User: The target is a SHOCT domain-containing protein from the TACK group, possibly just one domain of it: MSTDEIEAGIRALERRKKELEDSFDSLERKRKSGEVSEDEYQSERKKIEREFVEVMDRLAQYRFQRSGFSG

The starting binder is this nanobody: QVQLVESGGGLVQAGGTLKLSCAASGSISSIIDMAWYRQAPGKQRELVASISVTGNILYADSVKGRFTISKDNAENTLYLRMNSLKPEDTAVYYCKALTLIGLKLYDYWGQGTQVTVSS

Computed backbone of the complex, before any changes:
Amino acid sequence: MSTDEIEAGIRALERRKKELEDSFDSLERKRKSGEVSEDEYQSERKKIEREFVEVMDRLAQYRFQRSGFSG
Amino acid sequence: QVQLVESGGGLVQAGGTLKLSCAASGSISSIIDMAWYRQAPGKQRELVASISVTGNILYADSVKGRFTISKDNAENTLYLRMNSLKPEDTAVYYCKALTLIGLKLYDYWGQGTQVTVSS
């Protein structure tokens, strides 16, 4: 995997990470306003958290590959 | 809150083997990644190996093939088996846990255990 491919992968994952953070903020606002039930909140929160973990795992892998090229 | 306690460090001859342990307690259900880091005198702390809640494992190139990270989920204990030890592996080894609560990440660190590899 080339350096350009690693950097592109990181940028894509950073964008997705931000999207998940924004989705969580939106979900929190809906919970506080009563727009979603507690059951709906917990279900949606778990979905967001699962994908966030996957994104963080992939970021760690890409960042590690980038570090290996540097050193 | 997560508490981490390392053990298993010591003095060993080059070519030898050590097994480090890190017992986790507290709010352990929030842990999404555990890792071993090490810091040699005058150097920055560096990642040695990590294992995520999904089972993804990473190793530093300097330890691949010599070190094995594993986790006993029933005992909530992280391990590092270090084979073929070199003087360059001499460092304080730290256990780290990464937790995720409401998309906020929190790091927890152990106090470290010294590994000294003599020639």
């Amino acid at each position: 995997m080339s350096t350009d491919e690693i950097e592109a992968g990181i940028r894509a994952l950073e964008r997705r990470k931000k999207e998940l953070e924004d989705s969580f903020d939106s979900l929190e606002r809906k919970r506080k306003s009563g727009e979603v039930s507690e059951d709906e909140y917990q279900s949606e929160r778990k979905k967001i958290e699962r994908e966030f973990v996957e994104v963080m795992d992939r970021l760690a892998q890409y960042r590690f590959q980038r570090s290996g090229f540097s050193g | 809150q997560v508490q981490l306690v390392e053990s298993g460090g010591g003095l060993v001859q080059a070519g030898g083997t050590l097994k480090l342990s890190c017992a986790a307690s507290g709010s352990i259900s929030s842990i999404i990644d555990m890792a071993w880091y090490r810091q040699a005198p005058g150097k920055q702390r560096e990642l040695v190996a990590s294992i995520s809640v999904t089972g993804n494992i990473l190793y530093a190139d300097s330890v691949k093939g010599r070190f094995t990270i594993s986790k006993d989920n029933a005992e909530n204990t992280l391990y590092l088996r270090m084979n073929s030890l070199k003087p360059e592996d001499t460092a304080v080894y730290y256990c780290k846990a990464l937790t995720l609560i409401g998309l906020k990440l929190y790091d927890y660190w152990g106090q470290g255990t010294q590994v000294t590899v003599s020639s």

Where do they meet?

Advisor: On a helical surface of the target. With each chain numbered sequentially, not by an antibody scheme, the binder's CDR3 leucines L100, L103 and L105 gather around target F52. In CDR2, S52, T54 and N56 hydrogen-bond to target D57, while I32 in CDR1 rests on target V53. All structures and binding outcomes here are computational predictions, and none has been measured.

User: Call the best design so far the parent. What do N56H, L100K and L103M do to it?

Advisor: N56 bonds to target D57, L100 touches target E49 and F52, and L103 nestles among target L20, E21, F24, I48, E49 and F52. Predicted affinity falls sharply. The variant has no reliable pose, but a lysine beside that largely nonpolar patch may be costly.

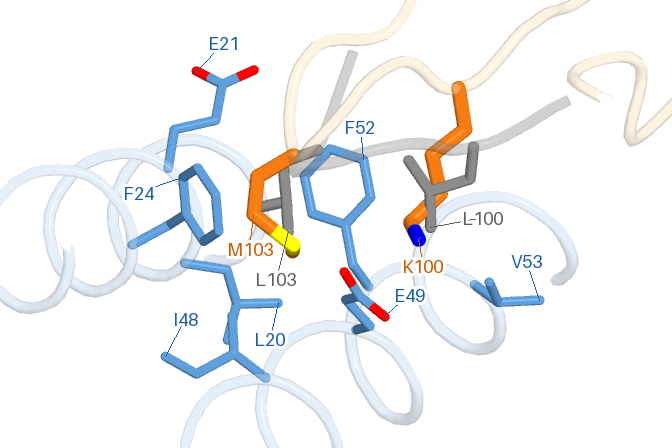
Binder L103M and L100K near target F24, E49 and F52, with old side chains gray, new ones orange and target residues blue. Dashes in these pictures mark polar contacts in a single prediction; the discussion ignores those that don't recur across predictions.

User: What about L58T with L100N?

Advisor: L58, in CDR2, lies against target A60 and Q61, and L100 against target E49 and F52. This variant ranks far lower and cannot be placed with confidence. Smaller polar side chains probably bury less nonpolar surface.

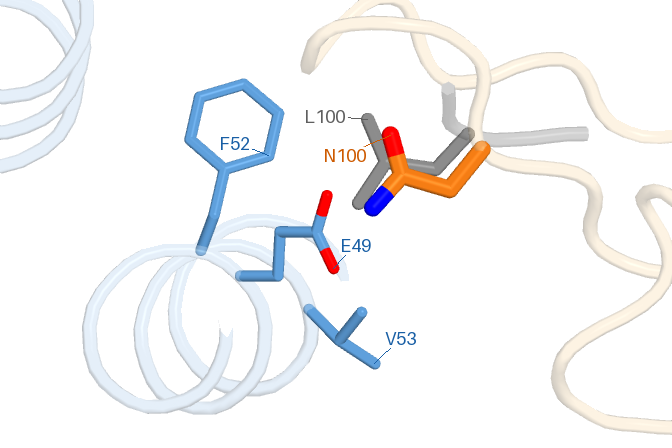
Binder L100N beside target E49, F52 and V53.

User: And I32Y, Y59D and L103F?

Advisor: I32 contacts target V53, Y59 in CDR2 grazes target F64, and L103 sits between target F24 and F52. The modelled interaction gets weaker. Its geometry is uncertain, so crowding by the new rings is only a possibility.

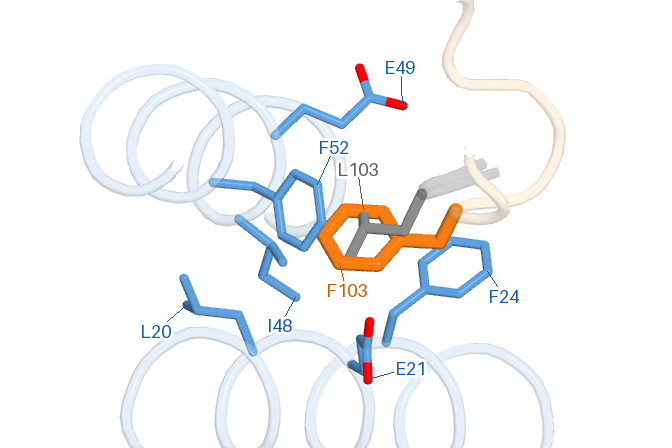
Binder L103F among target F24, I48 and F52.

User: How do L58V and L105I fare?

Advisor: L58 covers target A60 and Q61, while L105 leans on target F52. The pair comes out behind in the prediction. V58 meets target F64 instead, and I105 has no lasting contact, although the binder's G102 backbone gains a hydrogen bond to target E49. Leucine's shape may reach these surfaces better.

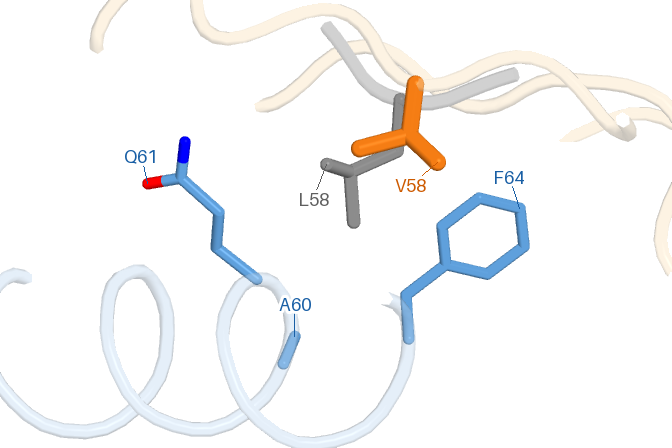
Binder L58V with target A60, Q61 and F64.

User: What happens with N56L and G102R?

Advisor: N56 hydrogen-bonds to target D57, and G102 in CDR3 only brushes target F24 and E49. Predicted affinity rises, making this the parent. L56 lies against target D57 and Q61. R102 rests on target F24 and bonds through its backbone to target E49. The added packing plausibly outweighs the lost asparagine bond and the like charge of nearby target R31, though neither mutation can be credited alone.

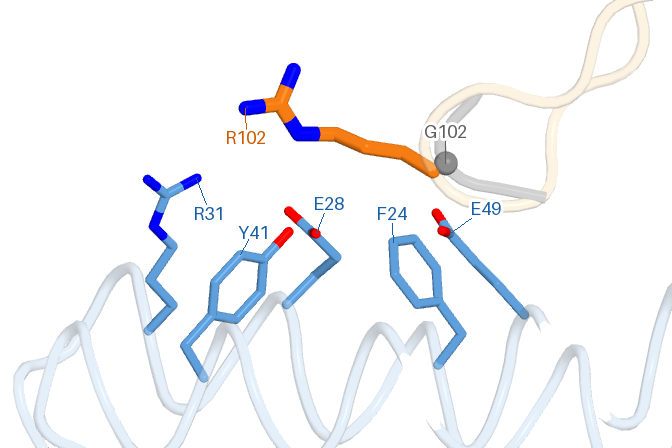
Binder G102R near target F24, E28, R31 and E49.

User: What about I57F, Y59F and L103P?

Advisor: I57 in CDR2 has no regular partner, Y59 skims target F64, and L103 occupies the patch around target F24 and F52. The modelled interface deteriorates badly, leaving no dependable pose. Proline may distort CDR3 while removing leucine's packing.

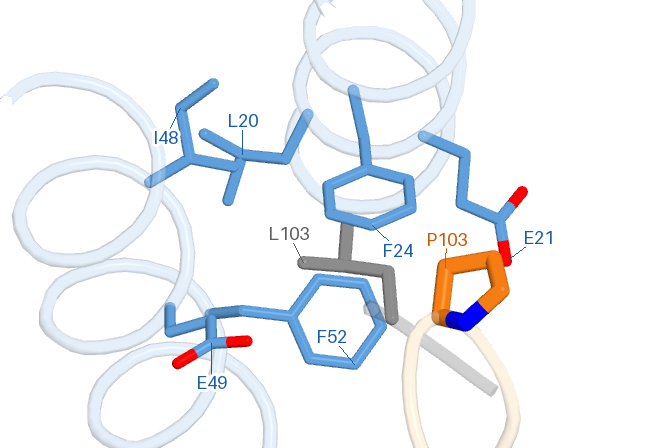
Binder L103P facing target F24, I48 and F52.

User: And L56V, I101V and R102I?

Advisor: L56 touches target D57 and Q61, I101 in CDR3 hardly reaches target E49, and R102 engages target F24 and E49. The variant ranks lower. V56 keeps only target Q61, V101 has no stable contact, and I102 stays on target F24 without the backbone bond. Those losses could together explain the drop.

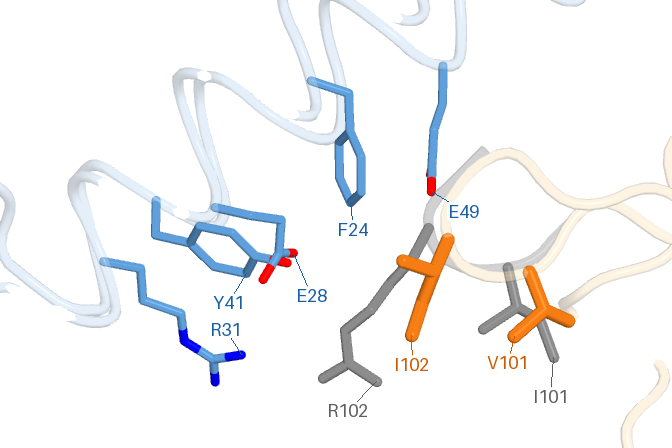
Binder R102I and I101V near target F24 and E49.

User: How about S52Y, T54V and L103I?

Advisor: S52 and T54 hydrogen-bond to target D57, and L103 spans target E21, F24, I48, E49 and F52. The modelled interaction gets much weaker. Y52 and V54 touch target D57 without bonding, binder L56 loses its contact there, and I103 misses target I48. Covering a carboxylate while removing its hydroxyl partners is a likely penalty.

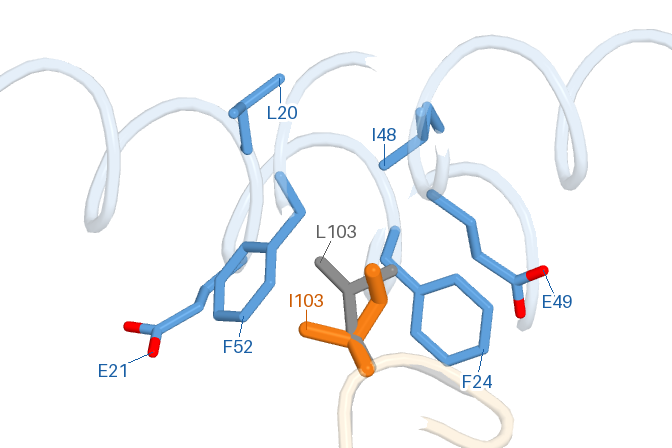
Binder L103I amid target E21, F24, I48 and F52.

User: What do S52D, L58F and L103Y give?

Advisor: S52 bonds to target D57, L58 contacts target A60 and F64 in this parent, and L103 adjoins target F24 and F52. Predicted affinity falls steeply. No trustworthy pose emerges, but D52 might repel target D57, and the rings may fit poorly.

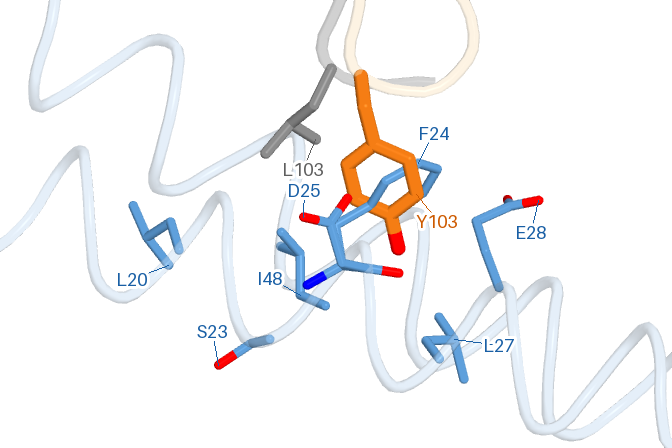
Binder L103Y, with the variant laid onto the parent's pose, near target F24, L27 and I48.

User: And L56F, I57R and L100I?

Advisor: L56 meets target D57 and Q61, I57 makes no consistent contact, and L100 meets target E49 and F52. This variant comes out far behind in the prediction. F56 retains only target Q61, R57 finds no partner, and I100 trades target E49 for target V53. Shape seems to matter beyond hydrophobicity, though these shifts hardly explain so large a loss.

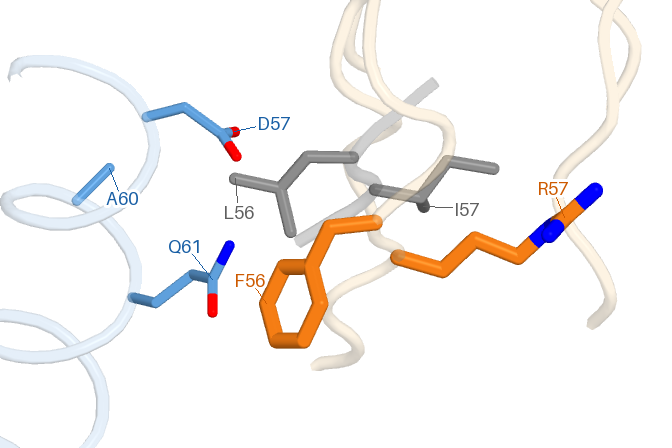
Binder L56F and I57R by target D57, A60 and Q61.

User: What about T54A with L100Y?

Advisor: T54 offers a hydrogen bond to target D57, and L100 sits against target E49 and F52. The result ranks far lower, with no convincing placement. Either the missing threonine hydroxyl or tyrosine's bulk could be responsible.

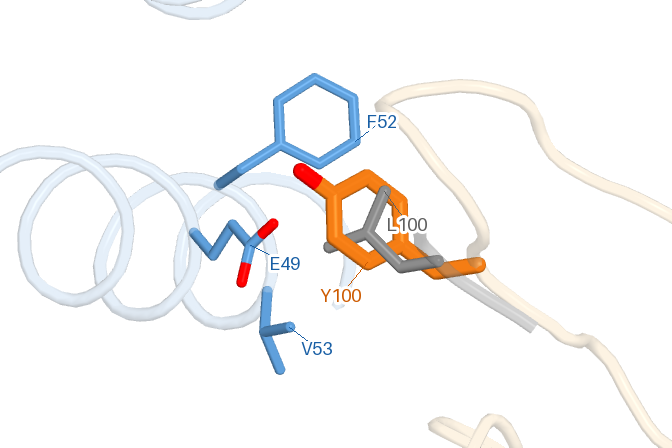
Binder L100Y beside target E49, F52 and V53.

User: How do I32V, D33T and R102G compare?

Advisor: I32 touches target V53, its CDR1 neighbour D33 has no steady partner, and R102 contacts target F24 and E49. Predicted affinity is about unchanged, so the parent stays. V32 still reaches target V53, while G102 scarcely meets the target. Relief from repulsion by target R31, or an effect of D33T, might offset the lost contacts.

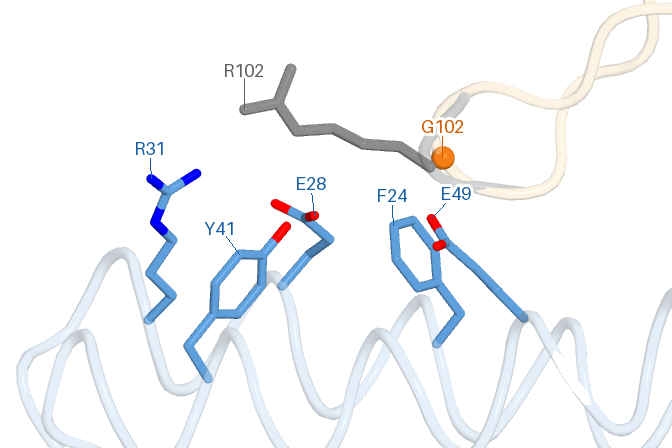
Binder R102G near target F24, R31 and E49.

User: And L58D with Y59F?

Advisor: L58 rests on target A60 and F64, and Y59 just brushes the latter. The modelled interface deteriorates severely. The pose is unresolved, but an aspartate would probably give up water unfavorably on this nonpolar surface.

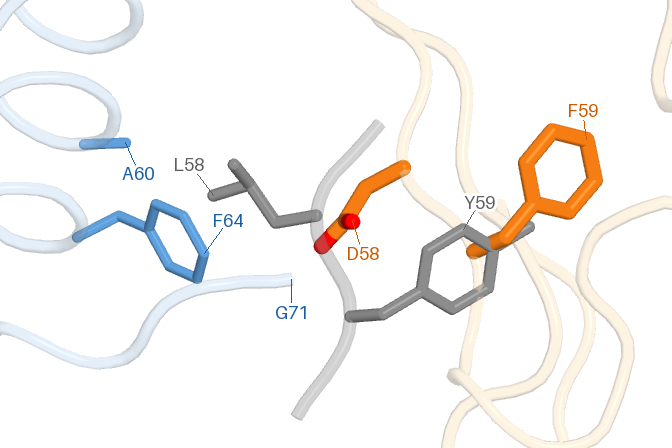
Binder L58D and Y59F near target A60 and F64.

User: What comes of D33S, V53A and T54G?

Advisor: D33 lacks a stable contact, the binder's V53 in CDR2 grazes the target's V53, and T54 bonds to target D57. The prediction is roughly level, and the parent is kept. S33 and A53 have no firm contacts, G54 hardly meets target D57, and binder L105 regains target F52. The T54 hydrogen bond appears dispensable in this combination.

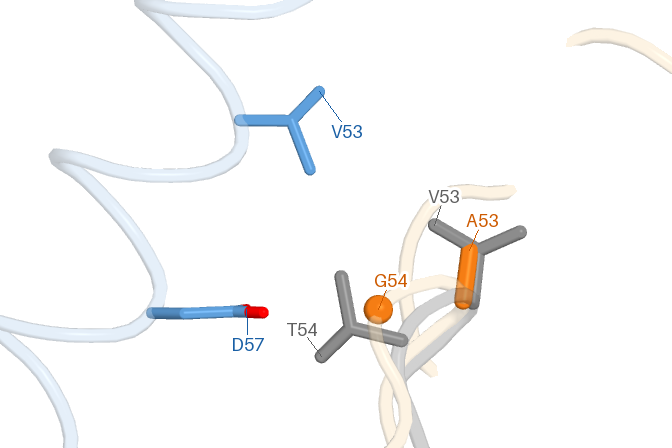
Binder T54G and V53A opposite target V53 and D57.

User: What about I28T, Y59M and L103I?

Advisor: I28 in CDR1 has no lasting contact, Y59 skims target F64, and L103 touches target E21, F24, I48, E49 and F52. The modelled interaction gets stronger, and this variant becomes the parent. I103 keeps all those neighbours, binder L105 settles on target F52, and T28 and M59 add no contacts. Isoleucine may help seat the loop, but the contacts do not single out a cause. Its presence here suggests the earlier L103I variant suffers mainly from its CDR2 mutations.

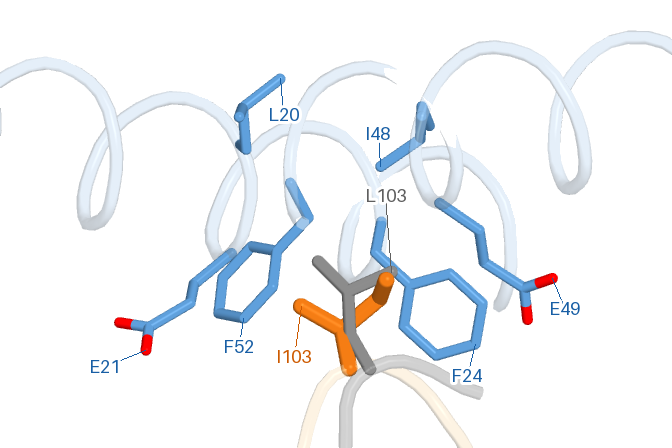
Binder L103I among target F24, I48, E49 and F52.

User: How do L56N, M59Y and R102G fare?

Advisor: L56 contacts target D57 and Q61, and M59 grazes target F64. R102 lies on target F24 and now forms a salt bridge with target E28. Predicted affinity falls a long way. N56 hydrogen-bonds to target Q61, Y59 remains peripheral, and both the G102 backbone and binder L100 engage target E49. However, the salt bridge disappears and binder I103 loses target I48 and E49, which probably outweighs those gains.

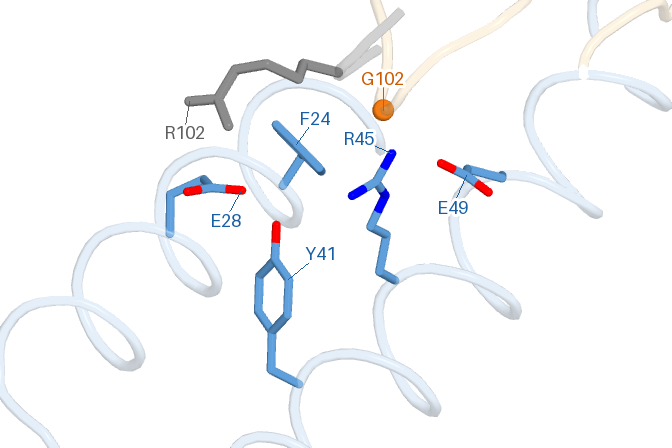
Binder R102G near target F24, E28, R45 and E49.

User: And I32V with R102G?

Advisor: I32 rests on target V53, while R102 engages target F24 and E28. The variant ranks lower. V32 preserves its contact and the G102 backbone bonds to target E49, but binder I103 again slips from target I48 and E49. Both mutations are tolerated alongside D33T in the previous parent, so arginine may matter more once it forms the salt bridge.

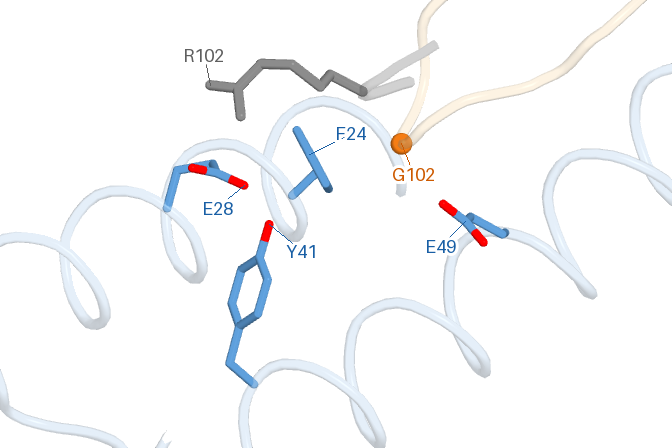
Binder R102G beside target F24, E28, Y41 and E49.

User: What do S52N, L58K and I103Y do?

Advisor: S52 bonds to target D57, L58 covers target A60, Q61 and F64, and I103 lies among target F24, I48 and F52. The variant comes out far behind in the prediction, without a reliable pose. Disturbed hydrogen bonding, charge on a nonpolar surface and an oversized ring could each contribute.

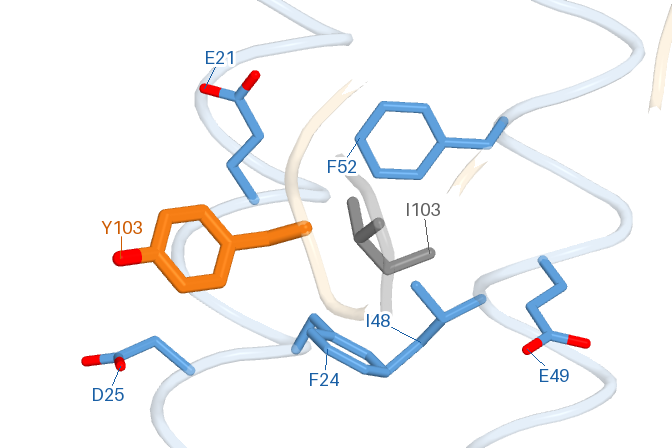
Binder I103Y near target E21, F24, I48 and F52.

User: Which design is best overall?

Advisor: The one carrying I28T, N56L, Y59M, G102R and L103I: QVQLVESGGGLVQAGGTLKLSCAASGSTSSIIDMAWYRQAPGKQRELVASISVTGLILMADSVKGRFTISKDNAENTLYLRMNSLKPEDTAVYYCKALTLIRIKLYDYWGQGTQVTVSS

It ranks far higher than the start, and its predicted interface is moderately confident.

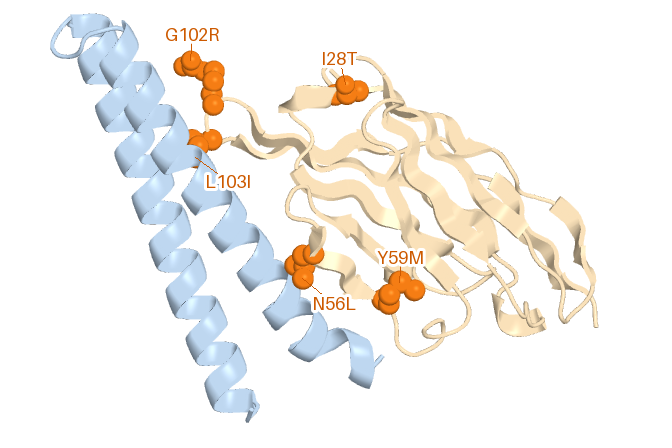
The whole final complex, with the target pale blue, the binder pale orange and side chains that differ from the start as orange spheres.

User: So what does this target want from a binder?

Advisor: The predictions favor aliphatic CDR3 side chains around target F52: leucine at binder positions 100 and 105, and isoleucine or leucine at 103, which also reaches target F24 and I48. Arginine at 102 suits the edge of that patch, lying on target F24 and pairing with target E28, though its value seems to depend on context.

In CDR2, they favor a small hydrogen-bonding serine at 52 for target D57, leucine at 56 over target D57 and Q61, and leucine at 58 against target A60 and F64. Binder T54 looks more negotiable, and either isoleucine or valine at 32 reaches target V53.

They disfavor aromatics or proline at binder position 103, polar or charged residues at 58 and 100, and bulkier or acidic replacements for S52. Because every variant combines mutations, these preferences for single positions remain inferences.